# Side-chain preferences of an antibody against a bacterial DUF5678 protein

The target was a bacterial protein containing a DUF5678 domain. Its binding site combined a largely hydrophobic strand with neighbouring helices bearing both apolar and polar side chains. The binder was an antibody Fv. All structures and changes in binding described here were predicted, and none was measured.

Target sequence: MKLPTTNEEMEAIYNRYVKPLEGQYWGKFVAVCLDGRVLLGDDELQLFQEALHQFGSGNFVMMRVGLKAVGKIR

Starting Fv: VH: QVQLVQSGAEVKKPGSSVKVSCKASGGSFSDYSISWVRQAPGQGLEWMGRIIPILDLTNYAQKFQGRVTITADKSTSTAYMELSSLRSEDTAVYYCARSIGSDKFILLDLAMGVWGQGTAVTVSS VL: DIQMTQSPSSLSASVGDRVTITCRASQSIGSSLSWYQQKPGKAPKLLIYAASSLQSGVPSRFSGSGSGTDFTLTITSLQPEDFATYYCQQYLGFPWTFGQGTKVEIK

The predicted pose of the binder on its target:
């Protein structure tokens, strides 16, 4: 998977990796790595720092479960 | 707490396929990483791939890409590993393992904390 | 792929000895390293995760240290039940990879 450059690409990532989590993890922060790894947490900063450590800069998208339009490339 | 129980030993002919099951009980299944690791006789451990059942999300080691299929059935808390086109060098014990949990993070692909008992697969003519 | 190299491949030791096993990664893996113990005919057992965190139920004579590329497992007073094969494993990147193992034998 490559970094999304359009709203449609961001929405596709959300639907594939984040939408299945809505029933159980609504409101959690989520990091989706370009290699397909997914990480969730309650604290956005702690999650971002862990995602930087595990996934590397420029290799993941930050999203929130239930907030489809709020993805940020990191 | 969580226990992983695998299906029994198998004897297979070259060119056939094998499907090993891994049933979780006494703990969470769908939001953990379930890995498959094999060990040939007298050899070390080899990671084959993993699934996160809640996402139906798989990653395979390139060596096994095209021959391995890892699936999960959330309703029965059971993961499966199918290896096709078997060769004698596929003779090994096959383990499933569930990742450890974390207080801070969910779906964390960490170390493998809980292991099944192993399934011996023998490929011989 | 990230290659993991253990040293030594085997060692002989006596009950009460201090034993060290090293593991080197071919590139930095931060602290994304685990150690496993395996006895013949048994599944591996997790000892250490995150390079130095002791898994629940593991005796305190086991400890892990290191970060980046160089890691060490230490057993401070070897017990009869510690004669086994030990594996390191990186989980920073796919494919996850194991070291070749270190067999600890009774002298």
């Amino acid at each position: 998977m490559k970094l999304p450059t359009t709203n449609e690409e961001m929405e596709a990532i959300y639907n594939r990796y984040v939408k299945p989590l809505e029933g159980q993890y609504w409101g959690k922060f989520v990091a989706v790595c370009l290699d397909g790894r997914v990480l969730l947490g309650d604290d956005e900063l702690q999650l971002f720092q862990e995602a930087l450590h595990q996934f590397g800069s420029g290799n993941f998208v930050m999203m929130r479960v239930g907030l489809k339009a709020v993805g940020k490339i990191r | 707490q969580v226990q992983l129980v695998q299906s029994g030993a198998e004897v297979k002919k070259p060119g056939s396929s094998v499907k090993v099951s891994c049933k979780a009980s006494g703990g969470s299944f769908s939001d953990y990483s379930i890995s498959w690791v094999r060990q040939a006789p007298g050899q070390g451990l080899e990671w084959m791939g993993r699934i996160i059942p809640i996402l139906d999300l798989t990653n395979y080691a390139q060596k096994f890409q095209g021959r391995v299929t890892i699936t999960a059935d959330k309703s029965t808390s059971t993961a499966y590993m199918e290896l096709s086109s078997l060769r004698s060098e596929d003779t090994a014990v096959y383990y499933c393992a569930r990742s450890i949990g974390s207080d801070k993070f969910i779906l964390l692909d960490l170390a493998m904390g809980v292991w099944g008992q192993g399934t011996a697969v023998t490929v011989s003519s | 792929d990230i290659q993991m190299t253990q040293s030594p491949s085997s060692l002989s030791a006596s009950v009460g000895d201090r034993v060290t096993i090293t593991c080197r990664a071919s590139q930095s893996i931060g602290s994304s390293l685990s150690w496993y113990q395996q006895k013949p005919g048994k599944a591996p057992k997790l000892l250490i995760y995150a390079a130095s965190s002791l898994q629940s139920g593991v005796p305190s004579r086991f400890s892990g240290s290191g970060s980046g590329t160089d890691f060490t497992l230490t057993i401070t007073s070897l017990q009869p039940e510690d004669f086994a094969t030990y594996y390191c494993q990186q989980y920073l990147g796919f494919p996850w990879t194991f070291g070749q193992g270190t067999k600890v034998e009774i002298k």

Numbering is sequential along each chain. Antibody residues are labelled heavy or light; all others belong to the target. Each design was built on, and compared with, the current lead, initially the starting Fv.

## Design 1

Heavy L55W, K104T and L108V were combined with light L92Y. Heavy Leu55 had nestled against Tyr17, Pro20, Leu21 and Val38, while heavy Lys104 grazed Gln46 and heavy Leu108 touched Leu39. The light Leu92 backbone had hydrogen-bonded to Arg37.

The design ranked far worse and could not be placed reliably. Tryptophan may have overfilled the hydrophobic patch, although no swap was isolated.

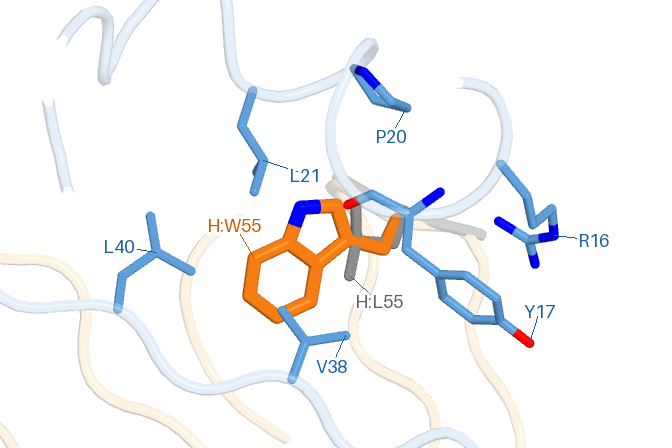
Heavy L55W overlaid on the earlier pose near Tyr17, Pro20 and Leu21, with the old side chain gray, the new orange and the target blue. In every panel, a dashed line is a polar contact in that particular model; a bond that most other predictions lack is treated as absent in the text.

## Design 2

Heavy K104S, L107W, L108V and D109W reworked CDR-H3. Heavy Leu107 had lain against Leu21, Val38 and Leu40, heavy Leu108 against Leu39, and the other two at the periphery.

Predicted binding was greatly reduced, and the pose was uncertain. Two tryptophans plausibly crowded the strand.

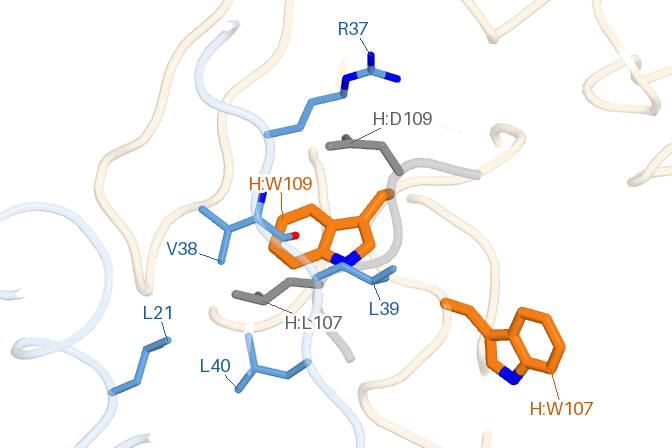
Heavy L107W and D109W overlaid on the earlier pose beside Leu21 and Arg37 to Leu40.

## Design 3

Heavy R50Y, D56M and L57Y accompanied light S31R. Heavy Leu57 had rested on Tyr17, and the heavy Asp56 backbone had bonded to Arg16. Heavy Arg50 brushed Gly36 and Arg37, and light Ser31 brushed His53.

This combination ranked far worse, without a dependable pose. The added aromatic bulk may have displaced CDR-H2.

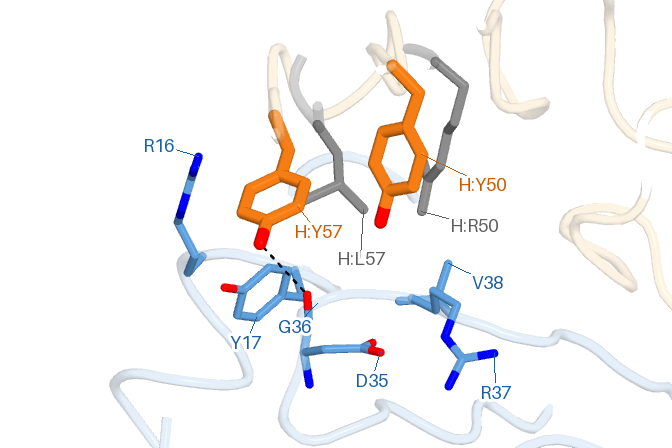
Heavy L57Y and R50Y with Arg16, Tyr17 and Asp35 to Val38.

## Design 4

Heavy D31P replaced a CDR-H1 aspartate that both touched and hydrogen-bonded to Tyr25.

Predicted binding was reduced. Proline kept the packing but lost the bond, and heavy-chain contacts along the strand were rearranged. A new bond from light Ser32 to Gln54 apparently did not compensate.

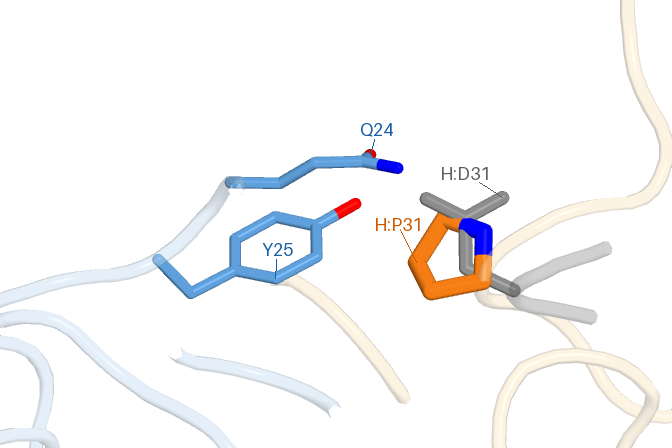
Heavy D31P beside Gln24 and Tyr25.

## Design 5

Heavy L55F altered the residue covering Tyr17, Pro20, Leu21 and Val38, and heavy L108I the one on Leu39.

The pair ranked worse. Phenylalanine retained its partners, but heavy Ile108 moved onto Val38 and Leu40, bonding to the Val38 backbone, while heavy Leu107 left them for Leu39. This exchange suggested that CDR-H3 had slipped into a less favorable register.

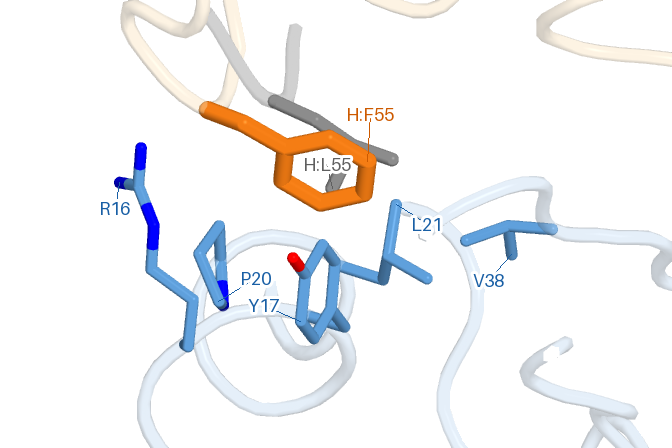
Heavy L55F among Arg16, Tyr17, Pro20, Leu21 and Val38.

## Design 6

Heavy I106L and L107P changed adjacent residues. Heavy Ile106 had touched Tyr25 and Lys28 and paired its backbone with Leu40; heavy Leu107 had covered Leu21, Val38 and Leu40.

Predicted binding was sharply reduced, with no convincing placement. Proline at heavy 107 may have distorted the loop or left the apolar surface uncovered.

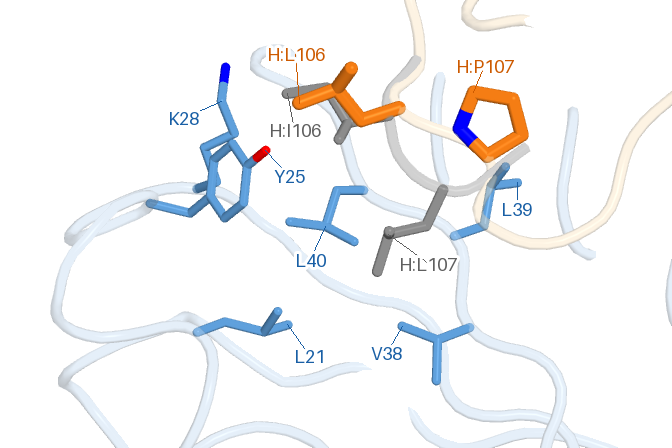
Heavy I106L and L107P near Leu21, Tyr25, Lys28 and Leu40.

## Design 7

Heavy I54K and I106L joined light G93D and F94L. Heavy Ile54 had contacted Leu21, heavy Ile106 Tyr25, Lys28 and Leu40, and light Phe94 Arg37. Light Gly93 had no steady partner.

The result ranked far worse, and its pose was unresolved. Placing a charged lysine against Leu21 was one possible cost.

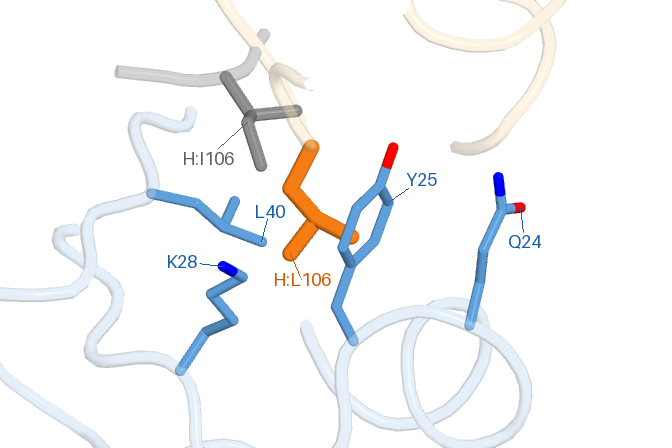
Heavy I106L overlaid on the earlier pose near Tyr25, Lys28 and Leu40.

## Design 8

Heavy N59E, F105Y and I106V came with light G30D. Heavy Asn59 had bonded to the Asp35 backbone, heavy Phe105 had sat among Leu39, Gln46, Leu47 and Glu50, and heavy Ile106 had paired with Leu40. Light Gly30 lacked lasting contacts.

Predicted binding was much reduced, and no reliable complex emerged. Glutamate near Asp35, or a hydroxyl entering the phenylalanine's pocket, could have contributed.

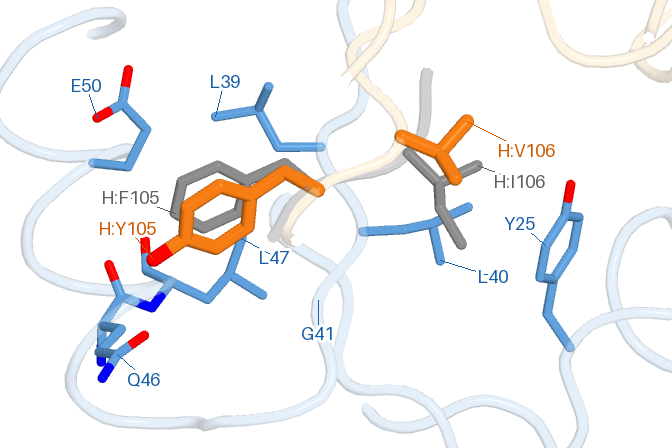
Heavy F105Y and I106V with Tyr25, Leu39, Leu47 and Glu50.

## Design 9

Light F94W enlarged the ring lying against Arg37.

Predicted binding was essentially unchanged, and the swap was not retained. Tryptophan made the same contact, suggesting that either aromatic face suited the arginine.

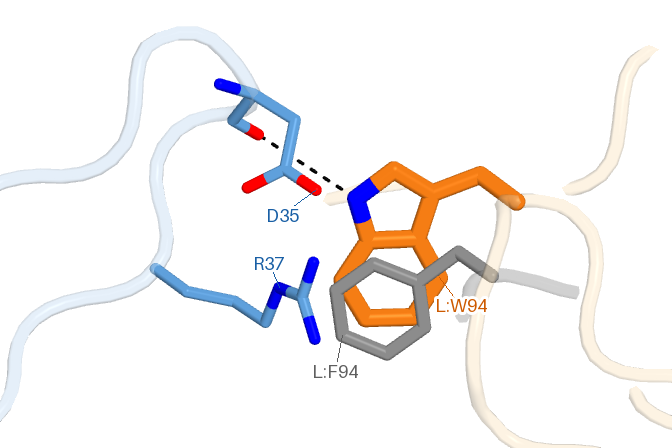
Light F94W beside Asp35 and Arg37.

## Design 10

Heavy D31L replaced the hydrogen-bonding partner of Tyr25, and light S31D a serine that skimmed His53.

The design ranked worse. Light Asp31 gained a bond to His53, but heavy Leu31 could only pack against Tyr25. As with proline, losing the tyrosine bond was the likely cost.

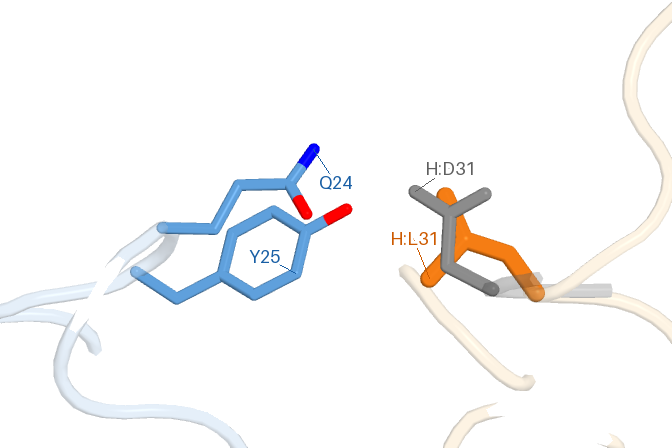
Heavy D31L beside Gln24 and Tyr25.

## Design 11

Heavy I54S and L57I changed the CDR-H2 residues resting on Leu21 and Tyr17, respectively.

The variant ranked far worse and had no trustworthy pose. Like lysine earlier, serine probably made a poor partner for Leu21, though neither was tested alone.

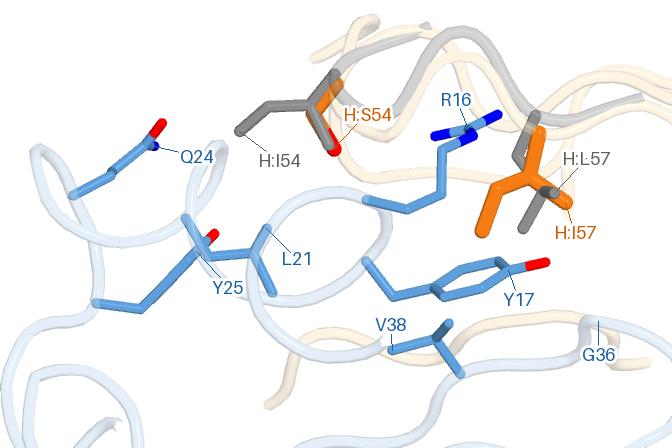
Heavy I54S and L57I overlaid on the earlier pose near Tyr17 and Leu21.

## Design 12

Light L92N changed a residue that bonded to Arg37 through its backbone.

Predicted binding was reduced. That bond survived and asparagine added none, so the contacts did not explain the decline.

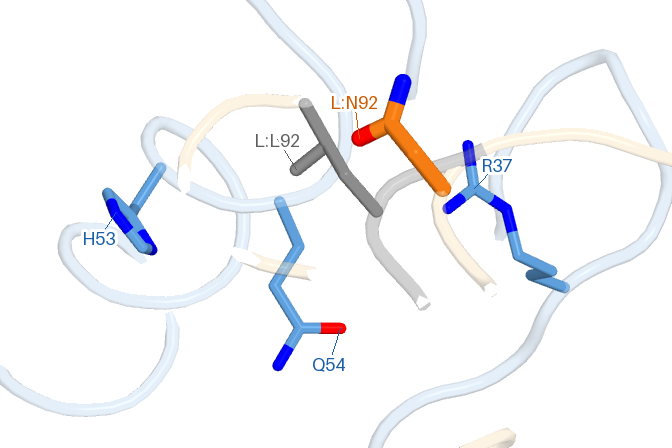
Light L92N with Arg37, His53 and Gln54.

## Design 13

Heavy L108D introduced a carboxylate where leucine had touched Leu39.

Predicted binding was greatly improved, and this became the current lead. Aspartate still touched Leu39 and now hydrogen-bonded to Gln54. Reaching Gln54 seemingly outweighed both the nearby like charge of Glu50 and the loss of packing by heavy Asp31 on Tyr25 and heavy Leu57 on Tyr17.

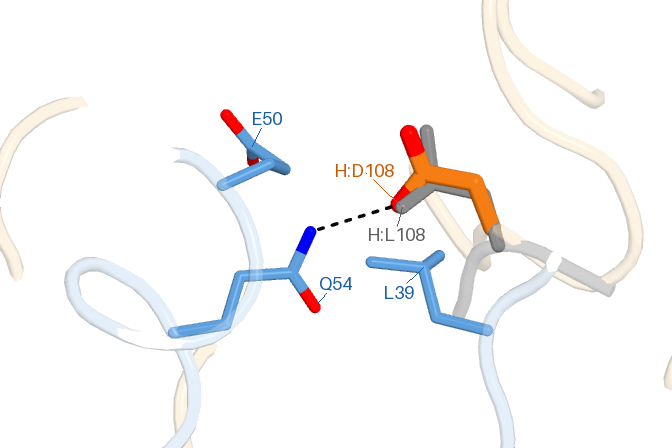
Heavy L108D among Leu39, Glu50 and Gln54.

## Design 14

Heavy I54V, F105L and L107F were made with light G30D. Heavy Ile54 had touched Leu21, heavy Phe105 its pocket between strand and helix, and heavy Leu107 Val38 and Leu40. Light Gly30 had remained free.

The design ranked far worse. Heavy Val54 kept Leu21 and heavy Phe107 reached it, while light Asp30 grazed His53. Heavy Leu105, however, lost Gln46, hinting at an underfilled pocket.

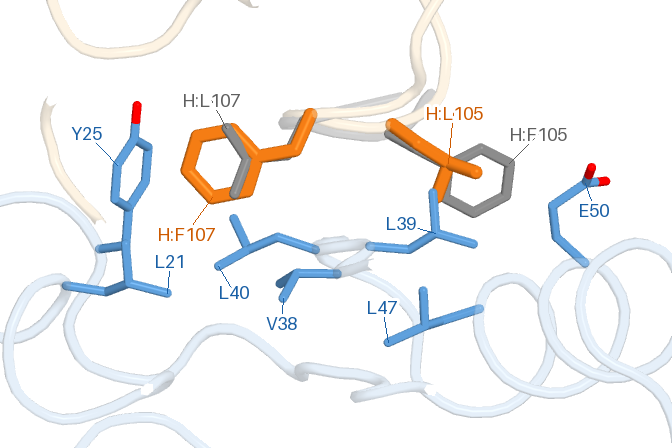
Heavy F105L and L107F with Leu21, Val38 to Leu40, Leu47 and Glu50.

## Design 15

Heavy L57V, I106P and D108L were combined with light L92R. Heavy Leu57 now only skirted Arg16, Tyr17 and Gly36. Heavy Ile106 had touched Tyr25 and Lys28 and paired with Leu40, heavy Asp108 had bonded to Gln54, and light Leu92 to Arg37.

The combination ranked better and became the current lead. Heavy Val57 settled on Tyr17 and Gly36, and heavy Pro106 lay on Tyr25 and Leu40, preserving the backbone bond. The restored heavy Leu108 touched Leu39 and now Gln54, with no charge beside Glu50. Light Arg92 added bonds to the His53 and Gln54 backbones, and heavy Lys104 bonded to Gln46. Proline may have stiffened the loop while arginine capped the helix, but their contributions could not be separated.

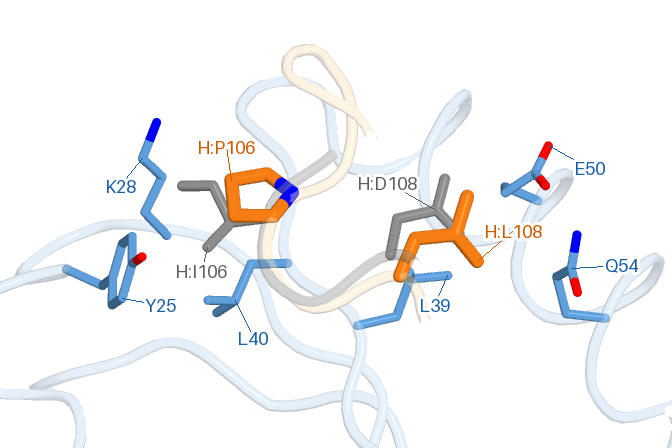
Heavy I106P and D108L with Tyr25, Leu39, Leu40, Glu50 and Gln54.

## Design 16

Light S32T and Y91F altered residues in marginal contact with Gln54 and Arg37, respectively.

Predicted binding was improved, and both swaps entered the current lead. Light Thr32 grazed His53 and Gln54, and the light Phe91 backbone bonded to Arg37. Because that bond did not involve the ring, any benefit probably came through loop positioning.

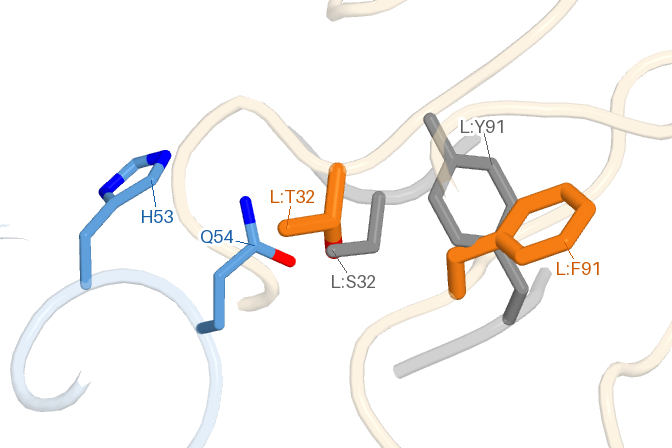
Light Y91F and S32T near His53 and Gln54.

## Design 17

Heavy D31G removed a side chain now bonded to Gln24 and Tyr25, while heavy F105L replaced the ring among Leu39, Gln46, Leu47 and Glu50.

The pair ranked far worse. Glycine scarcely reached Tyr25, and leucine left the pocket for Lys28, Leu40 and Gly41. Heavy Pro106 and Lys104 lost their bonds to Leu40 and Gln46. Despite gains elsewhere, CDR-H3 appeared to have lost its anchorage.

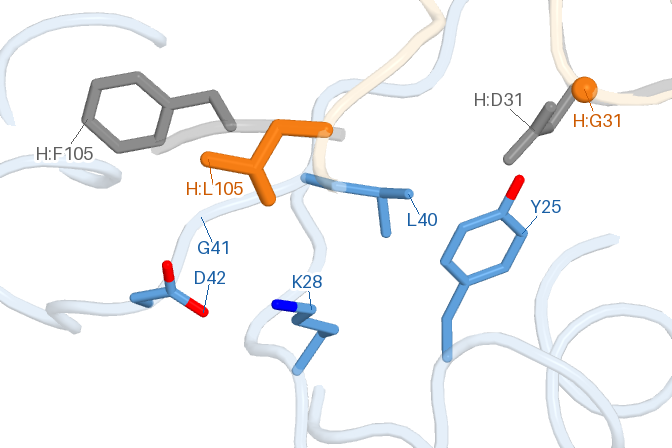
Heavy F105L and D31G near Tyr25, Lys28 and Leu40, with the old binder overlaid on the new pose.

## Design 18

Heavy N59R and L107Q accompanied light G30E and G93T. Heavy Asn59 had bonded to Asp35, and heavy Leu107 had covered Leu21, Val38 and Leu40. Light Gly30 and Gly93 had brushed His53 and Arg37, respectively.

Predicted binding was greatly reduced, leaving the pose in doubt. Burying a polar amide among apolar side chains was a plausible cause.

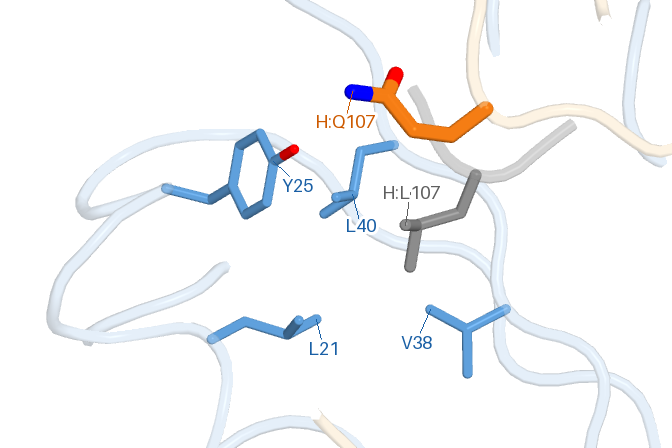
Heavy L107Q overlaid on the earlier pose near Leu21, Val38 and Leu40.

## The resulting antibody and the preferences of the site

Design 16 was the best overall, ranking far better than the start with a confidently predicted interface. It carried heavy L57V and I106P and light S32T, Y91F and L92R.

Final Fv: VH: QVQLVQSGAEVKKPGSSVKVSCKASGGSFSDYSISWVRQAPGQGLEWMGRIIPILDVTNYAQKFQGRVTITADKSTSTAYMELSSLRSEDTAVYYCARSIGSDKFPLLDLAMGVWGQGTAVTVSS VL: DIQMTQSPSSLSASVGDRVTITCRASQSIGSTLSWYQQKPGKAPKLLIYAASSLQSGVPSRFSGSGSGTDFTLTITSLQPEDFATYYCQQFRGFPWTFGQGTKVEIK

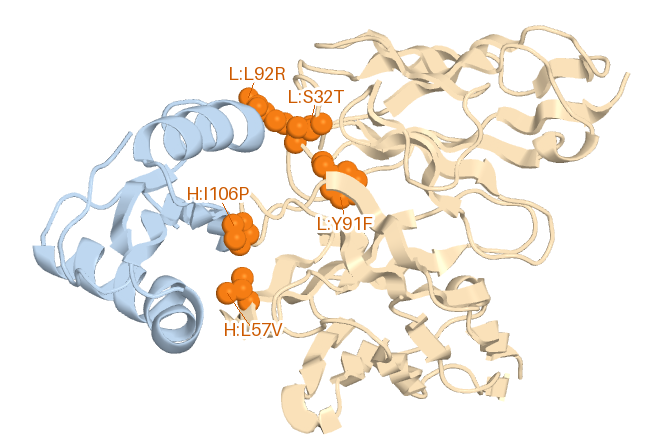
The final complex, with the target pale blue, the binder pale orange and side chains differing from the start as orange spheres.

The predictions favored a hydrophobic core, with heavy Phe105 between Leu39 and Leu47, heavy Leu107 over Leu21, Val38 and Leu40, and aliphatic residues at heavy 54, 55 and 57 facing Tyr17 to Leu21. Proline at heavy 106 was compatible with backbone pairing to Leu40. Heavy 108 did well when it reached Gln54, whether as aspartate or leucine.

Around this core, they favored hydrogen bonding from heavy Asp31 to Gln24 and Tyr25, from heavy Asn59 to Asp35, and from light Arg92 to the His53 backbone. Arg37 was held by the light 91 and 92 backbones and an aromatic ring at light 94.

Apolar replacements for heavy Asp31, polar residues at heavy 54 or 107, bulkier rings at heavy 55 or 107, and any departure from heavy Phe105 appeared best avoided. Most were tested only alongside other swaps, so these individual preferences remained inferences.